Substitutions in a minibinder against a DUF3368 protein

The starting design was a 63-residue minibinder, made of a long opening loop and two helices, modelled against a DUF3368 domain-containing protein from the Asgard group. All structures and binding effects described here were computed, not measured.

Target sequence: MIGIINASPLIYLGKIGALSLLLKLFSECYTTLIVKKEVLSNDNAPEFSVLKECFSNWLSLKEPTNQQLVNRLKELHIHSGEASVIALAKELQDESDEIIMIVDDFAAREIARTLDLKVTGTIGVLIKSLLLKFITIERCKNFLHVLIENTPFRISSTLYSKILKEIEKINNK

Starting design: MSKYPTSEWDLGSDTLEEFEELVEEAKENGDPGYEELLAKLERFREVMKQQDEFAKEQAGINQ

Folding the sequences together gives this model.
């Protein structure tokens, strides 16, 4: 399974200390040069050093070749990083059945679905890791707590309640 | 009509309704990020208006 990861999930998984979950979920992890530049743009960020290590070790760069698609996405007001990740995922989807995009932006997710791409976000990485038993329910809840309370990451109170209920069902019984 | 995706990869994804709720909560609470969230909501609505034309273009060979 191949993960194509955008800037927001890299930053937030980095801030909460959960980047290693991507290694457990995916046999290969890719991002683009634009995304790398974005996530490494502030060397004072607490996640900077761990992100830099990921790029040296397991987080590989690939570039989309379909620049027409990239440019069209940017005309739809999709940010350049997201446009590059969507275009890359579309190219790799034509070559492989096992592509998952990791993107948090709502408009980018909707466009990815229009292109028949599988997409999830930062929270989806945490929940999938719990489903596969890479983390305990208590660790998953702690990651979510840190994400929501200690970073600028935001979700509605309704969605947060739904997530906590789903986590309890997964833990099961 | 719109529902949560049924795939376990889609767990924790916002619906439009939940994102609209997030924007309202940010406004009510005086969240300093409110303007950014509002801009994202307006961009999403704009993308939705153009989505049909985009899908036709990306069908590749539209003959």

In the binder's loop, W9 nestled among target residues including L25, F26 and I100, while L11 lay against the target's I127. The first helix ran along the target from R154 to K162. The second crossed the target's F106 and A107 and placed its own F54 in a patch formed largely by the target's L69, L73, L76, I111 and L115. Each round modified the best design so far, called the parent sequence.

Round 1 made L11V, and the predicted interaction with the target suffered badly. Leucine had rested against the target's I127, but the variant could not be placed reliably. Valine is shorter and branches next to the backbone, so it may have lacked the necessary reach.

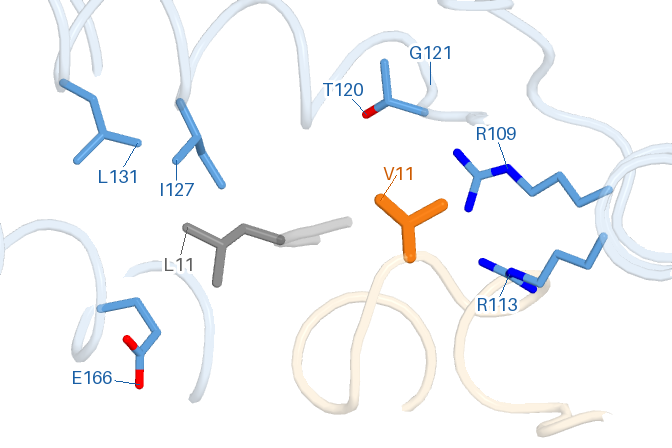
L11V laid onto the parent's pose, with the old side chain gray, the new one orange, and target residues including I127 and L131 blue. The close-ups each come from a single predicted structure, whose polar contacts are dashed; the text follows the consensus of the predictions, so the two can differ.

Round 2 combined S13N + R43P + Q58H. Put simply, this binder was predicted to stick far less tightly, and it had no dependable binding position. The binder's R43 had formed a salt bridge with the target's D105 and a hydrogen bond to the backbone of H77. Proline can do neither and disrupts helices, making it the likeliest cause, though it was not tested alone.

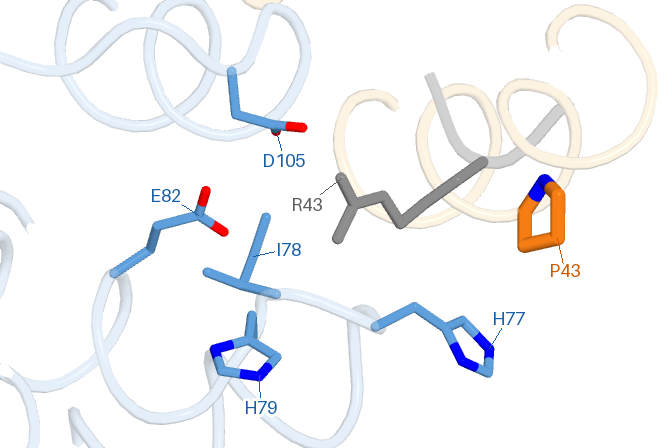
R43P laid onto the parent's pose, near target H77, H79 and D105.

In round 3, the F44Y substitution enhanced predicted affinity and was carried forward. Tyrosine kept the ring's contacts with the target's F106, A107 and E110, while the binder's L16 also came to rest on F106. A hydroxyl may suit this partly polar surface, although it made no new hydrogen bond in this model.

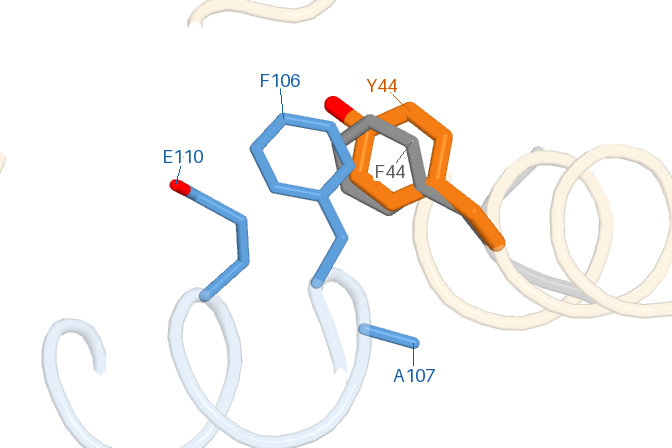
F44Y beside target F106, A107 and E110.

Round 4 made K40Q, and the computed interaction was essentially unaffected, so the parent sequence stayed. Both side chains only grazed the target's D105, suggesting that lysine's charge contributed little.

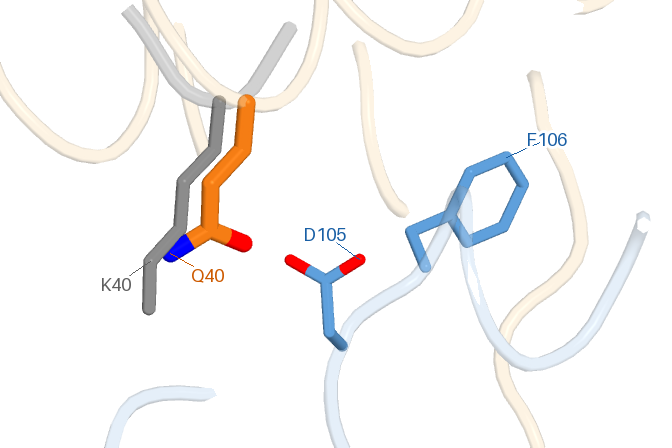
K40Q near target D105 and F106.

Round 5 introduced L11T, which was predicted to make the binder hold on far less tightly. No trustworthy placement emerged. Threonine shares valine's short, branched shape and adds polarity, so both results pointed to a need for a longer nonpolar side chain against the target's I127.

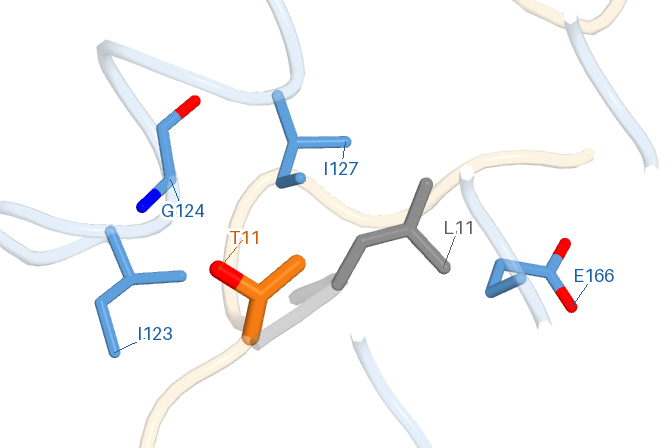
L11T near target I123, G124 and I127.

In round 6, E8L + E18R greatly reduced predicted affinity, and the binder shifted. Its L8 traded a salt bridge with the target's K128 for contact with L131 and I170. Its R18 put a positive charge beside the target's K162, where glutamate had formed a salt bridge. Losing attraction while adding repulsion was a plausible cause, though the two substitutions were not separated.

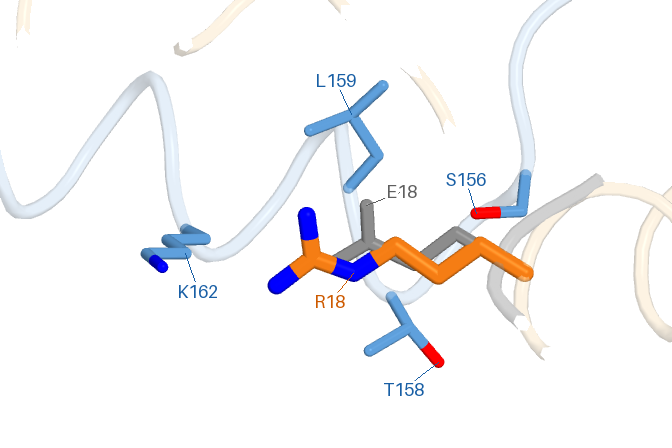
E18R beside target T158, L159 and K162.

Round 7 made Y4W, and the modelled interaction suffered. Tyrosine had leaned on the target's R113, whereas tryptophan met M1 and K128 with the binder displaced. The larger ring may have fitted poorly in the original arrangement.

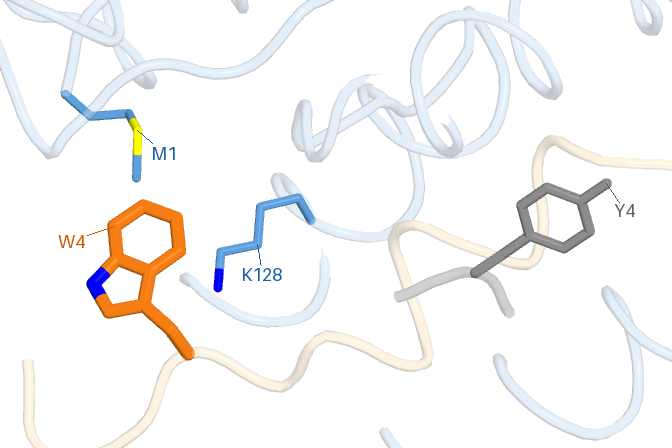
Y4W near target M1 and K128, with the parent laid onto the new pose.

Round 8 brought W9Q. In short, the binder was expected to stick far less tightly, and its position became uncertain. Tryptophan had touched the target's M1, F26, I100, T120 and K128, with a backbone hydrogen bond to T120. The smaller, polar glutamine probably could not replace that broad, mostly nonpolar contact.

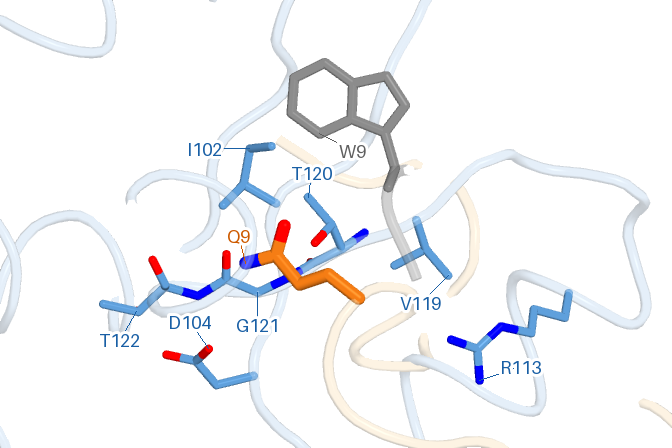
W9Q laid onto the parent's pose, near target V119, T120 and G121.

In round 9, G33L + Q50Y enhanced predicted affinity, and both entered the parent sequence. Glycine had made no lasting contact, but leucine reached the target's P152 and R154. Tyrosine lay on the target's L76 just as glutamine had. Elsewhere, the binder's E21 gained hydrogen bonds, while its Q51 and F54 lost contact with the target's T114. The added leucine packing was a reasonable explanation, but an unisolated one.

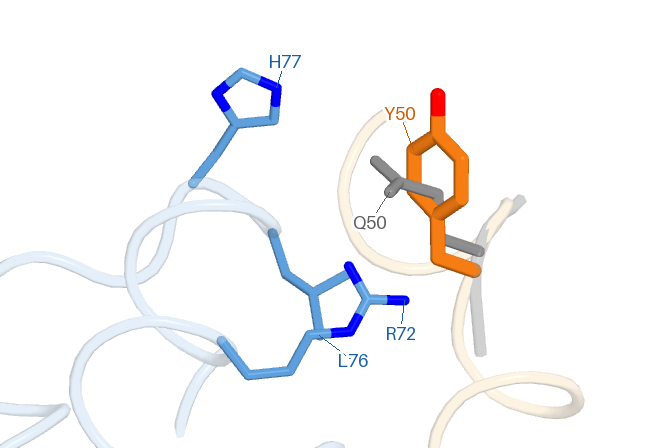
Q50Y beside target R72, L76 and H77.

Round 10 combined R43Y + E46N + Q58V, and the predicted interaction was about the same, so none was kept. Tyrosine gave up the salt bridge to the target's D105, but preserved the hydrogen bond to the H77 backbone and lay against H77, H79 and A107. Asparagine largely withdrew from H77, and valine still met the target's L115. Gains and losses may have cancelled.

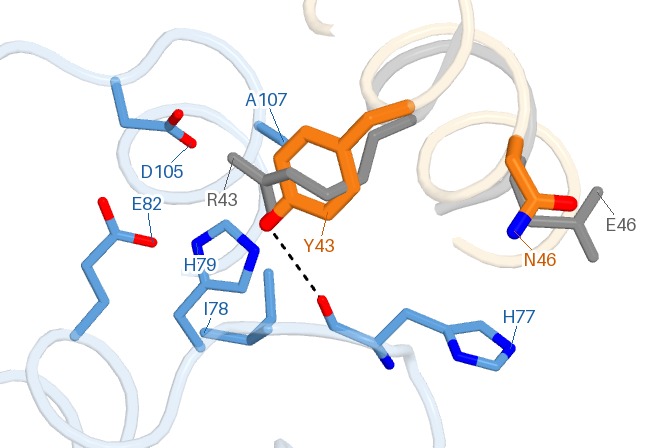
R43Y + E46N near target H77, H79, D105 and A107.

Round 11 paired W9L + L33I, which was predicted to loosen the binder's grip. Leucine at position 9 held none of tryptophan's contacts, and isoleucine at 33 kept the target's R154 but lost P152. Taken with W9Q, this suggested that position 9 needed a large ring as well as nonpolar character, although L33I may have shared the cost.

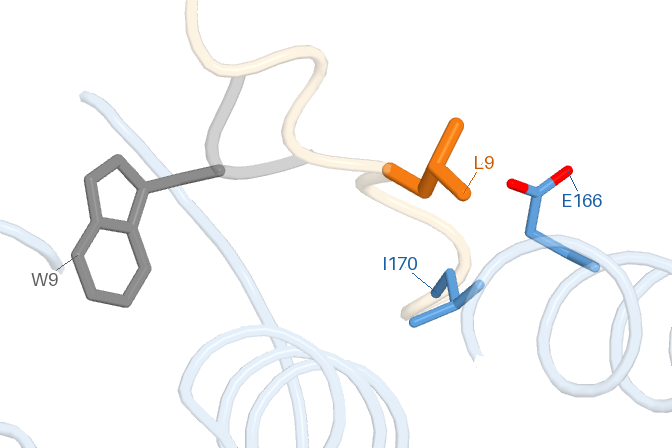
W9L near target E166 and I170, with the parent laid onto the new pose.

In round 12, T15V + V47M + M48F sharply reduced computed affinity and left no reliable model of the complex. The binder's V47 had fitted among the target's H77, I78, A107 and I111, with M48 against the target's E110 and T15 just brushing F106. Larger side chains could have crowded the helix face, but the cause remained unresolved.

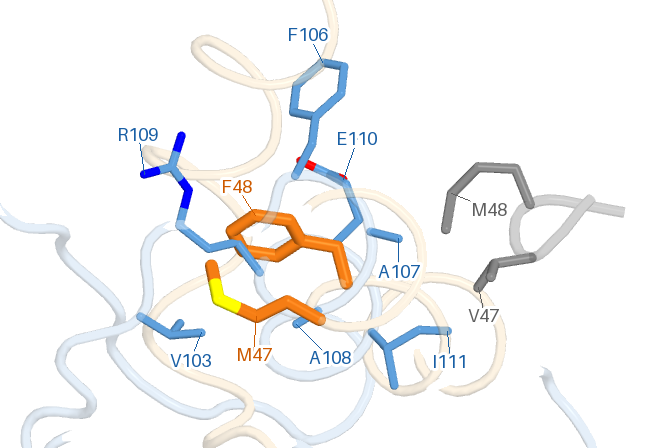
V47M + M48F laid onto the parent's pose, near target A107, E110 and I111.

Round 13 made L33W + F54I + Q58L. The modelled interaction was little affected, and the parent sequence stood. Tryptophan kept the target's P152 but lost R154. Isoleucine retained only L76 from the target patch that phenylalanine had covered, while the binder's new L58 spread across R72, L73, L76 and L115. One helical turn along, leucine may have compensated for the missing ring.

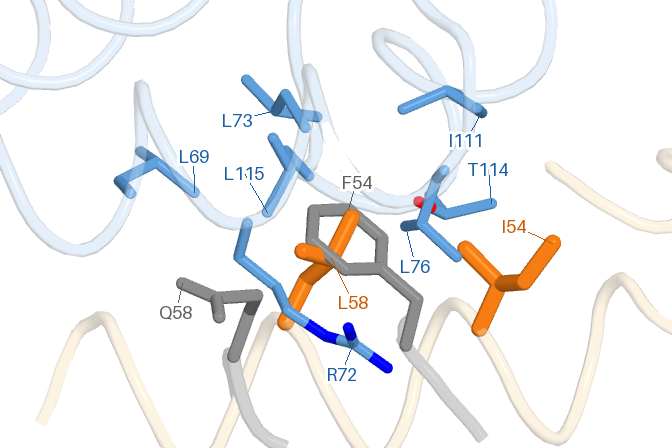
F54I + Q58L against target L69, L73, L76 and L115.

Round 14 combined D14E + E18D + Y50Q. Put simply, the binder was predicted to stick more tightly, and it became the parent sequence, with glutamine restored at position 50. Its E14 stayed on the target's L159 but lost the salt bridge to R109, which instead engaged the binder's D10 and S13. The shorter D18 still paired with the target's K162, and Q50 still touched L76. The rearranged polar contacts may have helped, but no single substitution could be credited.

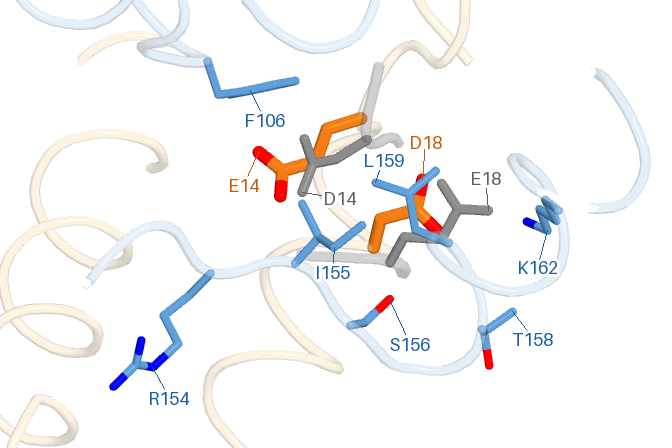
D14E + E18D near target S156, L159 and K162.

In round 15, L11F + L22W reduced predicted affinity. Phenylalanine added the target's G124 to its contacts with I127 and K128, and tryptophan stayed on R154, I155 and S156. However, the binder's D18 and E21 lost contacts, including a hydrogen bond to the target's T158. Extra bulk may have nudged the first helix out of its best fit.

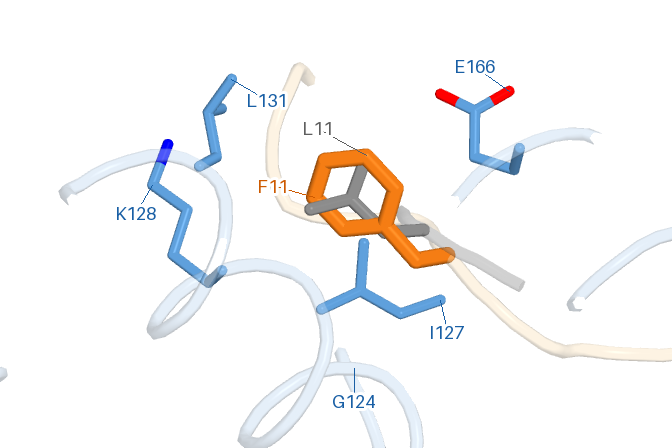
L11F beside target G124, I127 and K128.

Round 16 made T6Y + T15V + Y44M, and the computed interaction suffered heavily. Contacts at positions 6 and 15 hardly changed. In the parent sequence, Y44 now hydrogen-bonded to the target's D105 and lay across D105, F106 and A107, whereas methionine reached only F106. Losing the ring was a plausible cause, although T15V, also present in round 12, could not be cleared.

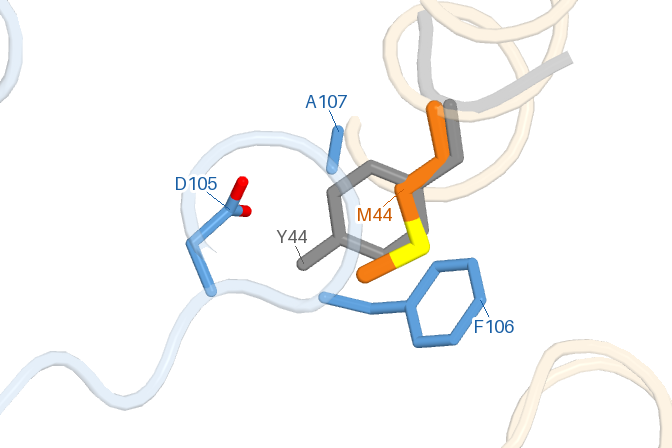
Y44M beside target D105, F106 and A107.

Round 17 brought E14D + L22A + E25M, which was expected to leave the binder sticking much as before and was not adopted. Aspartate reclaimed the target's R109 as the binder's D10 and S13 released it. Alanine lost the target's R154, and methionine stayed against S156 and S157 without glutamate's hydrogen bonds. New polar contacts from the binder's E8 and L11 may have offset these losses.

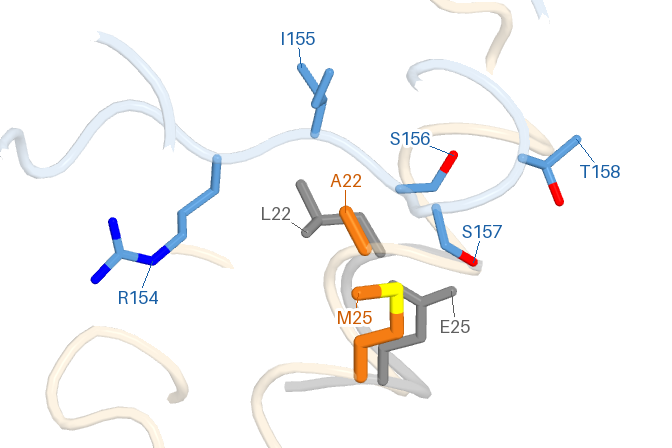
L22A + E25M along target R154, I155, S156 and S157.

In round 18, S13E + L33W + V47W greatly reduced modelled affinity. Position 13 switched from the target's R109 to R113, and position 33 lost P152. Tryptophan at 47 left the target's H77, I78 and A107 for L76 and T114, while the binder's S2 and Y4 lost contacts. Since L33W had been tolerated in another combination, crowding at position 47 seemed a likelier cause, consistent with round 12.

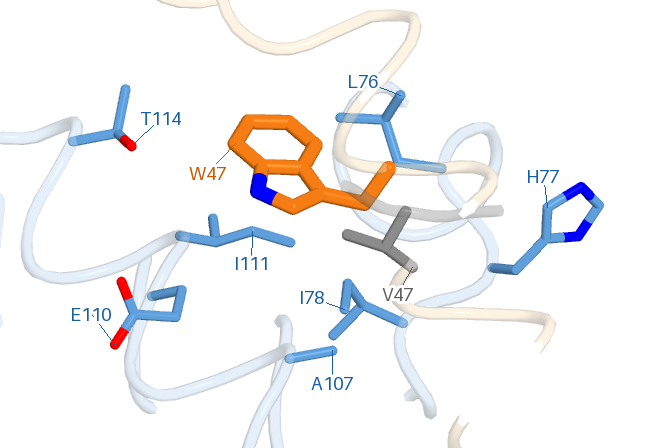
V47W among target L76, A107, I111 and T114.

Round 19 paired T6R + D18E, and the predicted interaction was largely unaffected, so neither was kept. Arginine gained a salt bridge with the target's E110 but sat near the like-charged R113, and the binder's S2 lost its hydrogen bond to E110. Glutamate at 18 paired with the target's K162 as aspartate had, suggesting that charge mattered more than length there.

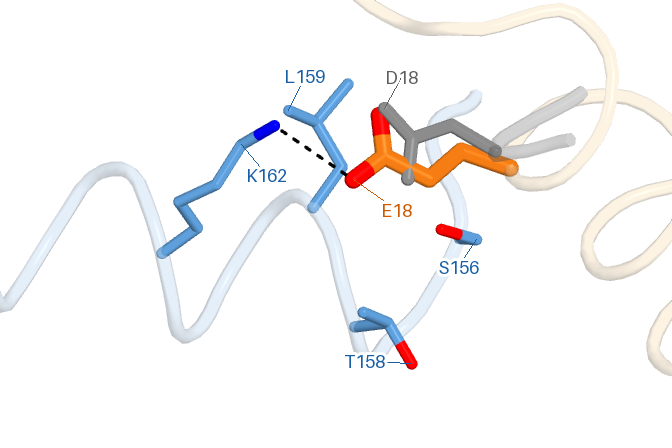
D18E beside target L159 and K162.

The best design overall came from round 14. It differed from the start by D14E + E18D + G33L + F44Y and was predicted to bind far better, with a confidently modelled interface.

Final design: MSKYPTSEWDLGSETLEDFEELVEEAKENGDPLYEELLAKLERYREVMKQQDEFAKEQAGINQ

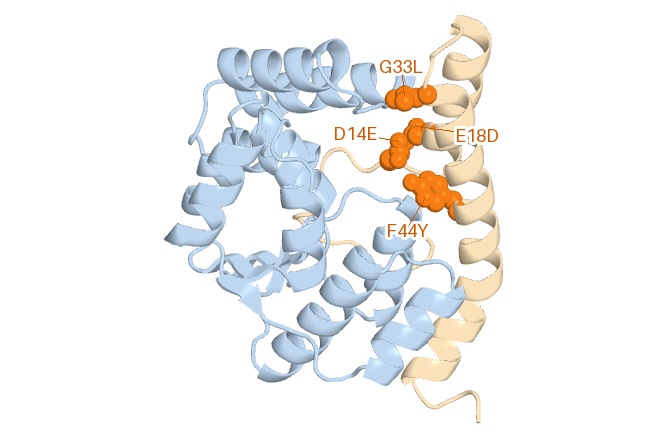
The final complex, with the target pale blue, the binder pale orange, and side chains that differ from the start as orange spheres.

Taken together, the predictions favored a binder loop anchored by tryptophan at 9, near the target's F26 and I100, and leucine at 11, against I127. They also favored tyrosine at 44 over the target's F106 and A107, and tyrosine rather than tryptophan at 4. These preferences had the support of single substitutions. More tentatively, the combinations favored an acidic residue at 18 facing the target's K162, leucine at 33 against P152 and R154, a compact valine at 47, and nonpolar coverage of the patch around the target's L73 and L76 from position 54 or 58. The predictions argued against short, branched residues at 11 and against removing the ring at 9. With less certainty, they also disfavored removing the ring at 44, a positive charge at 18, proline within the second helix, and added bulk at 47 or at 11 and 22 together.